Mutating a nanobody against a Hyphomicrobiales cupin

The nanobody covered a surface made of loops, a short helix and neighbouring strands on a cupin domain-containing protein from Hyphomicrobiales. Aromatic and aliphatic side chains lay there among acidic ones. All the structures and binding changes described here were computed, not measured.

Target sequence: MQVPPSPGTPGLEAFSQSAQERSWEPLFPDFGDSSPLLSILRVDAQTGGAVIVLKFPADFHFPKHTHLKSETTFLLAGTHYFEDCDAGKIFRIEEQGYFFLPPHHVHQAWVKAGSLLVAVLEGGAQIDWVEPPPVPGTPVVFPE

Starting nanobody: EVQLVESGGGLVQAGGSLRLSCVASGIEDFDGISAWYRQPPGNERDWVATIFDGLTFYADSVKGRFTVSRDNAKNTLYLQMNSLEPEDTATYYCWDFMTSIWGQGTLVTVSS

The predicted pose of the binder on its target:
């Protein structure tokens, strides 16, 4: 007969973190001060899935890409656009909205400066670029 | 041209060790998010370990046995694999976030 795990299972502890305690690293170091900033909040030790926060000091364009696993993203501040490249539809997400992208889904995104988002990435920060990855100095042209 | 080339795979007895290397070429700085994945025969690629800045993350199945590290002077990502088990048998892939490039893979076979 198996005894259920007790609260506080070793190696997995409850915790909290204030926004002031977050550390931030550039997602794209070559962009310098205009790079989105990444904070990894948790990594699932079974799958590599992650809960991350991104903040955007500047307008940013993510060219067409896929992920191996799904993404669920909540917008805490600002404005986020994404294109469902299979359907040719563009979605505009405002504060408190969210979106879901299934595994292997081809999409691109445009994010306004000042945006802050939280993403649950079932495959972690993994990405597969379908177009060339972003390069610094390219103007961001938002969809209408 | 940007390439990631893994090496160091091979046949090893259970309990043994291997050190995998991933050499990046065509990239000036190999210093963003990088990771090791593995693909067991007939299965999907599974996450093994990630390095991001000074932080490292490991799958539970390898934690305590595998160590990911990076030598920026050599543009090389490493995976030190100790206490290998037959379940570690897979093709191991290096992956780089900046370019989303995968290496060609290096086969690790762990016999009982």
């Amino acid at each position: 007969m198996q005894v259920p795990p007790s609260p506080g299972t070793p190696g997995l502890e409850a915790f909290s973190q204030s926004a002031q305690e977050r550390s931030w690293e550039p997602l794209f170091p070559d962009f310098g001060d205009s790079s989105p900033l990444l904070s990894i909040l948790r990594v699932d030790a079974q799958t590599g899935g992650a809960v991350i926060v991104l903040k955007f000091p500047a307008d940013f364009h993510f060219p067409k890409h896929t992920h191996l696993k799904s993404e669920t993203t909540f917008l805490l501040a600002g404005t986020h656009y994404f294109e469902d490249c299979d359907a040719g539809k563009i979605f505009r997400i405002e504060e408190q909205g969210y979106f879901f992208l299934p595994p292997h889904h081809v999409h691109q995104a445009w994010v306004k400066a000042g945006s802050l988002l939280v993403a649950v990435l079932e495959g972690g920060a993994q990405i597969d670029w379908v177009e060339p990855p972003p390069v610094p100095g390219t103007p961001v042209v938002f969809p209408e | 041209e940007v390439q990631l080339v893994e090496s160091g795979g091979g046949l090893v007895q259970a309990g043994g060790s291997l050190r995998l290397s991933c050499v990046a070429s065509g990239i000036e700085d190999f210093d963003g998010i990088s990771a090791w994945y593995r693909q067991p025969p007939g299965n999907e690629r599974d996450w093994v370990a990630t390095i991001f800045d000074g932080l490292t993350f490991y799958a539970d199945s390898v934690k305590g046995r595998f160590t990911v590290s990076r030598d920026n002077a050599k543009n090389t990502l490493y995976l030190q694999m100790n206490s290998l088990e037959p379940e570690d048998t897979a093709t191991y892939y290096c992956w780089d976030f900046m370019t989303s490039i995968w290496g060609q893979g290096t086969l690790v076979t762990v016999s009982s």

Numbering runs sequentially along each chain, with no antibody scheme. Every mutation was in the binder, and each variant was compared with the parent sequence, the best design up to that point.

1. With alanine in place of Phe52 and isoleucine in place of Trp95, predicted affinity fell. Phe52, in CDR2, had rested against target Glu25, Leu38 and Ile40, and Trp95, in CDR3, against target Gln126 and Ile127. The variant could not be placed reliably, perhaps because smaller side chains left both patches underfilled.

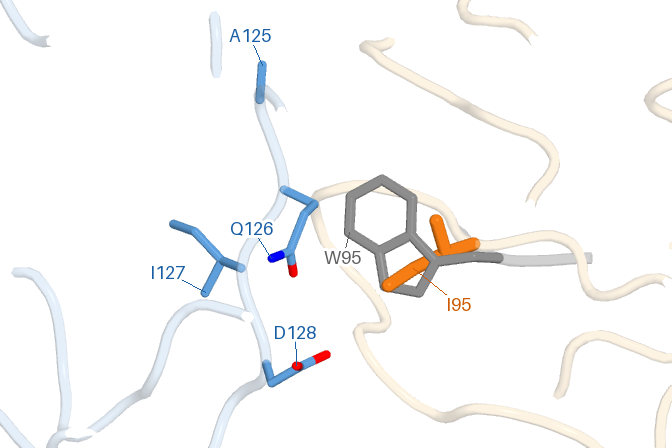
Isoleucine in place of Trp95 near target Gln126 and Ile127, with the old side chain gray, the new one orange and target residues blue. Only one of the repeated predictions is pictured each time, with dashes for its possible hydrogen bonds; some don't hold up in repeat predictions, and the text doesn't count them.

2. Tryptophan in place of Phe52, glutamate in place of Asp53 and histidine in place of Phe57 decreased predicted affinity. No dependable model of the complex emerged. Glutamate kept a negative charge where Asp53 had faced target Glu25, and histidine was probably a poorer partner for target Ile40 and Val43.

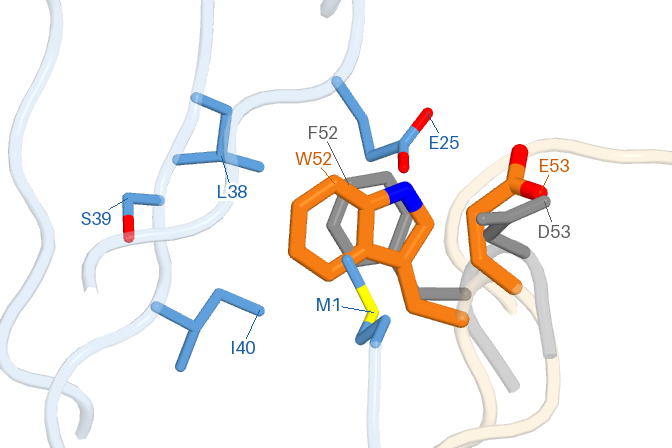
Tryptophan at 52 and glutamate at 53, with target Glu25, Leu38 and Ile40.

3. Computed binding went up with tyrosine in place of Gly32 and arginine in place of Met98. Tyr32 gave CDR1 a contact with target Pro29. Arg98 gave up methionine's contact with that proline but still lay against target Phe28, adding a salt bridge to target Asp30 and hydrogen bonds involving the backbone at target Trp129 and Pro134. Either mutation may have contributed, and both were carried forward.

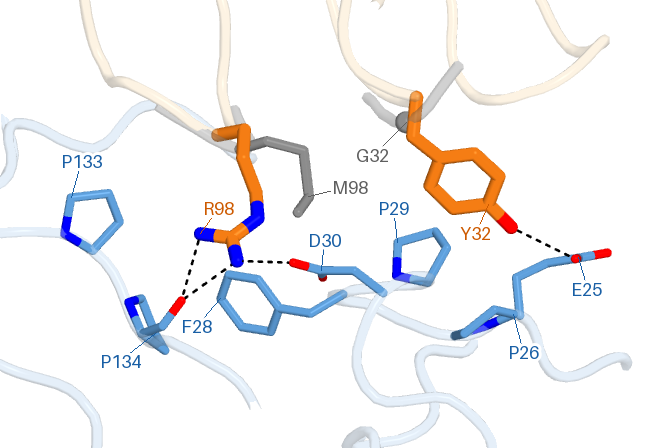
Arginine at 98 and tyrosine at 32, with target Phe28, Pro29, Asp30 and Pro134.

4. Valine in place of Phe52, together with threonine in place of Phe57, made predicted affinity fall sharply. The binding mode became uncertain. The two rings had covered target Leu38, Ile40 and Val43, which short, branched side chains probably could not reach as well.

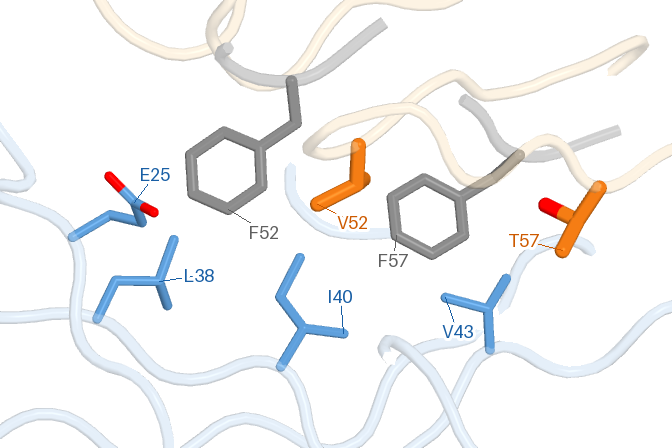
Threonine at 57 and valine at 52, with target Leu38, Ile40 and Val43.

5. This variant had leucine in place of Phe52, glycine in place of Arg98 and leucine in place of Ser100, and computed binding went down steeply. Its position on the target was unresolved. Glycine could not form the salt bridge, and leucine lacked the hydroxyl of Ser100, which had hydrogen-bonded to the backbone of target Trp129.

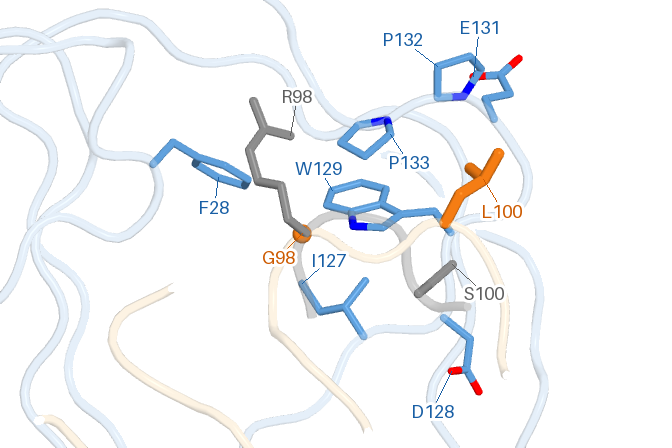
Leucine at 100 and glycine at 98, with target Phe28, Asp128 and Trp129.

6. Threonine in place of Tyr32 and tyrosine in place of Thr99 left predicted affinity about the same. Thr32 traded target Pro29 for packing and a backbone hydrogen bond at target Leu27, while Tyr99 reached target Pro133. Binder Trp102 lost its hydrogen bond to target Asp128. Gains and losses may have cancelled, and the parent sequence stayed.

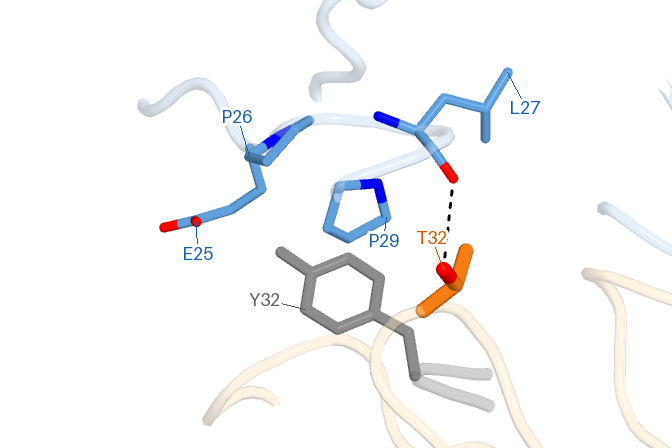
Threonine in place of Tyr32, with target Leu27 and Pro29.

7. Predicted affinity rose with phenylalanine in place of Ile33, glycine in place of Asp53 and serine in place of Gly54. Isoleucine had only grazed target Leu27 and Ala125, whereas the ring packed against both. Gly53 removed a negative charge beside target Glu25, which Ser54 merely brushed. Better filling and less repulsion were both plausible causes, and all three mutations were kept.

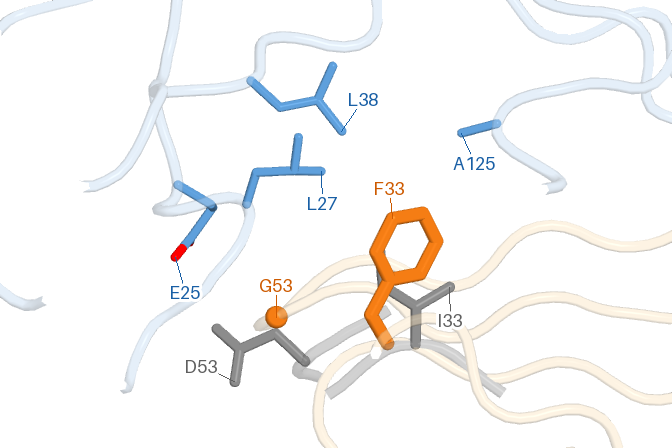
Phenylalanine at 33 and glycine at 53, with target Glu25, Leu27 and Ala125.

8. Asparagine in place of Ser54 and leucine in place of Ser100 were expected to reduce affinity greatly. Asn54 made no lasting contact. Leu100 lay against target Trp129, Pro132 and Pro133, losing serine's hydrogen bond and its contacts with target Ile127 and Asp128. Binder Arg98 also lost both backbone hydrogen bonds, suggesting that the extra bulk had displaced CDR3.

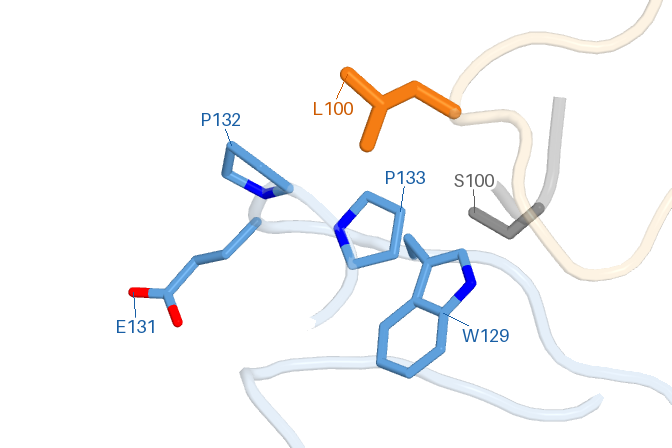
Leucine in place of Ser100 near target Trp129, Pro132 and Pro133, with the old binder overlaid on the new pose.

9. With lysine in place of Phe52, tryptophan in place of Phe57 and glutamate in place of Tyr58, predicted affinity decreased markedly. Lys52 formed a salt bridge with target Glu25 but left target Leu38, and binder Phe33 lost target Leu27. Positions 57 and 58 kept their partners. The new charge pair apparently could not make up for the lost nonpolar packing.

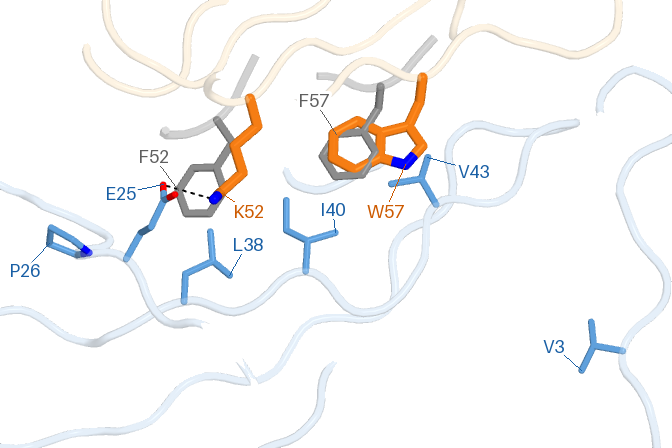
Lysine at 52 and tryptophan at 57, with target Glu25, Leu38, Ile40 and Val43.

10. Computed binding went far down with phenylalanine in place of Tyr32, leucine in place of Phe52 and asparagine in place of Ser54. In the parent sequence, Tyr32 had by then formed hydrogen bonds to target Glu25 and the Pro26 backbone; phenylalanine made neither. Leu52 retained only target Ile40, Asn54 had no steady partner, and binder Phe33 again lost target Leu27.

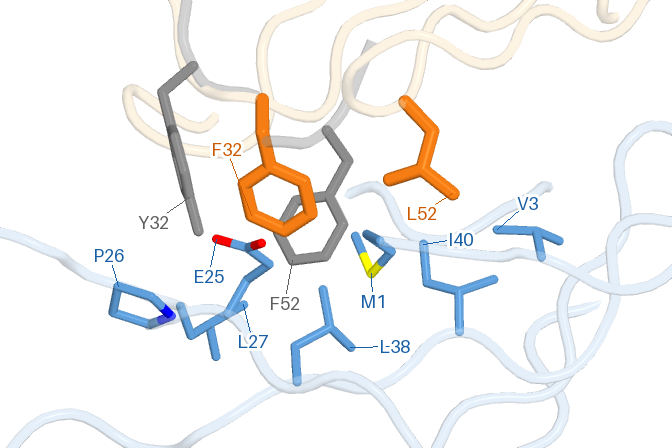
Phenylalanine at 32 and leucine at 52, with target Glu25, Pro26, Leu38 and Ile40.

11. Glycine in place of Asp29, lysine in place of Phe33 and tryptophan in place of Arg98 brought a large fall in predicted affinity. No trustworthy pose was found. Removing binder Asp29 from near target Asp30 should have eased repulsion, but the variant also lost arginine's salt bridge and put a charge where a ring had met target Leu27.

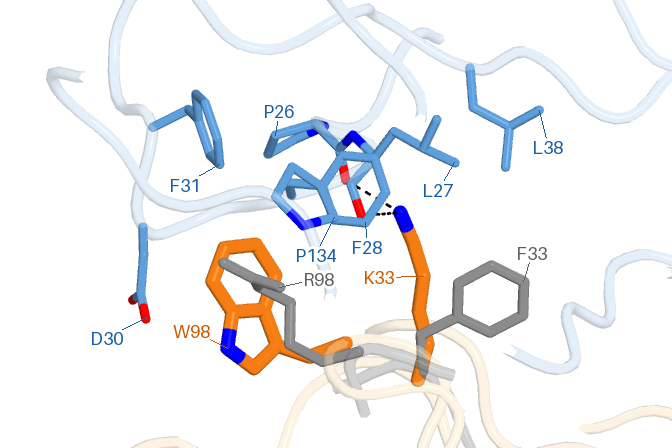
Tryptophan at 98 and lysine at 33, with target Leu27, Phe28 and Asp30.

12. Aspartate in place of Phe30 and leucine in place of Asp31 increased predicted affinity. Neither CDR1 position held a steady target contact before or after, so direct contacts did not explain the gain. Elsewhere, binder Asp60 gained a hydrogen bond to target Gln46 and binder Phe97 one to target Trp129, while Tyr32 lost its bond to target Pro26. Both mutations joined the parent sequence.

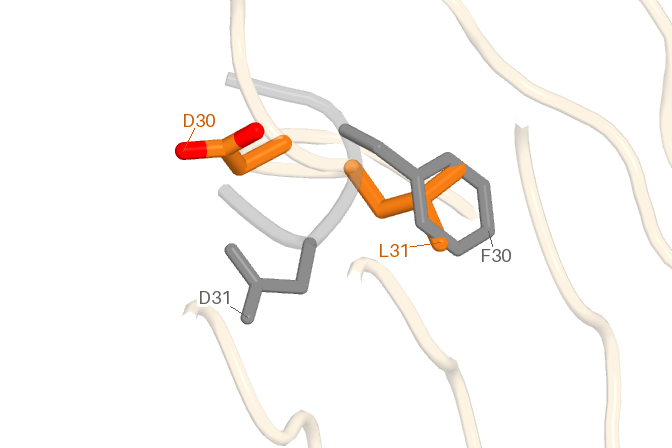
Aspartate at 30 and leucine at 31, with no target residue near enough to be drawn.

13. Predicted affinity fell with arginine in place of Tyr32, tyrosine in place of Phe57 and lysine in place of Arg98. Arg32 gained a salt bridge to target Glu25, and Tyr57 packed as before. Lys98 kept the bridge to target Asp30 but lost target Phe28 and Pro134, hinting that arginine offered more than charge.

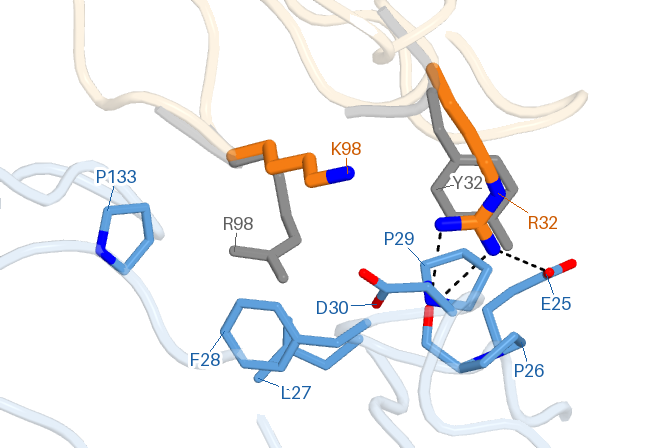
Lysine at 98 and arginine at 32, with target Glu25, Phe28 and Asp30.

14. With glycine in place of Asp29 and threonine in place of Tyr32, computed binding went down. The like-charge pairing with target Asp30 disappeared, but Thr32 lost the hydrogen bond to target Glu25 and scarcely reached target Pro29. Unlike in variant 6, it found no compensating hold on target Leu27. Glycine may also have loosened the loop.

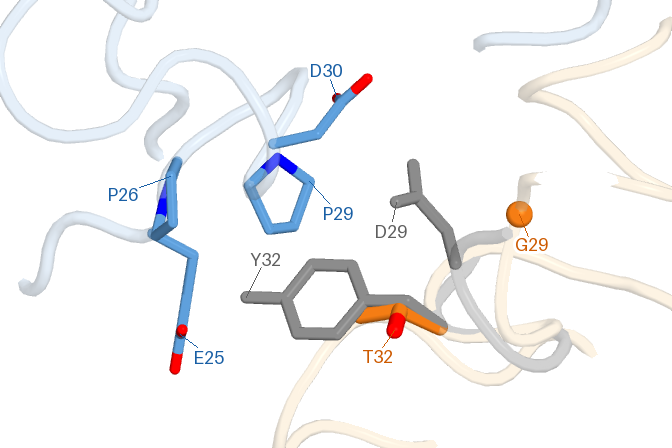
Threonine at 32 and glycine at 29, with target Glu25, Pro29 and Asp30.

15. Tryptophan in place of Phe33 and serine in place of Thr99 were expected to reduce affinity. Trp33 kept target Leu27 and Ala125 and added Leu38, while position 99 remained at the fringe of the interface. These contacts offered no clear reason for the decline.

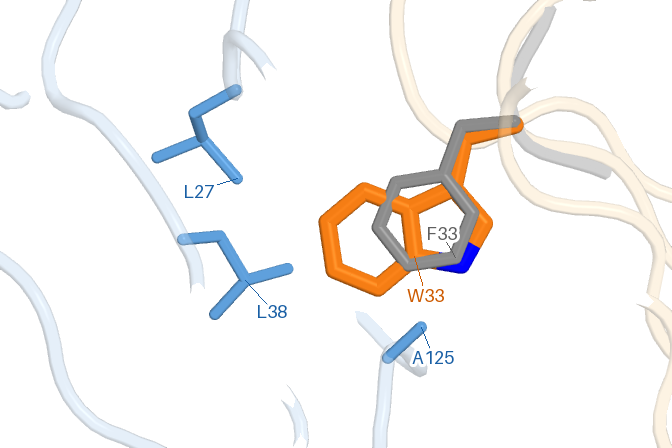
Tryptophan in place of Phe33, with target Leu27, Leu38 and Ala125.

Variant 12 was the best overall, carrying the mutations from variants 3, 7 and 12. Its predicted affinity was far above that of the starting nanobody, although the modelled interface was only moderately certain.

Final nanobody: EVQLVESGGGLVQAGGSLRLSCVASGIEDDLYFSAWYRQPPGNERDWVATIFGSLTFYADSVKGRFTVSRDNAKNTLYLQMNSLEPEDTATYYCWDFRTSIWGQGTLVTVSS

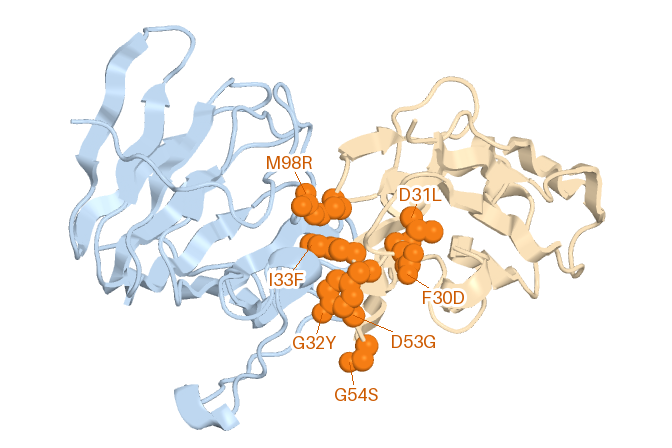
The final complex, with the target pale blue, the binder pale orange and side chains that differ from the start as orange spheres.

No mutation was tested alone, so preferences at single positions remain inferences. The predictions favored binder phenylalanines at 33, 52 and 57, covering target Leu27, Leu38, Ile40, Val43 and Ala125. Binder Trp95 and Phe97 covered target Ile127, while framework Trp47 and Asp60 held the loop around target Ala45. Among the polar contacts, they favored tyrosine at 32 for target Glu25 and Pro29, arginine at 98 for target Phe28 and Asp30, and a small serine at 100 for the backbone of target Trp129. Features to avoid, on these predictions, were any replacement of Phe52, leucine at 100, an acid at 53 facing target Glu25, and new salt bridges gained at the expense of nonpolar packing.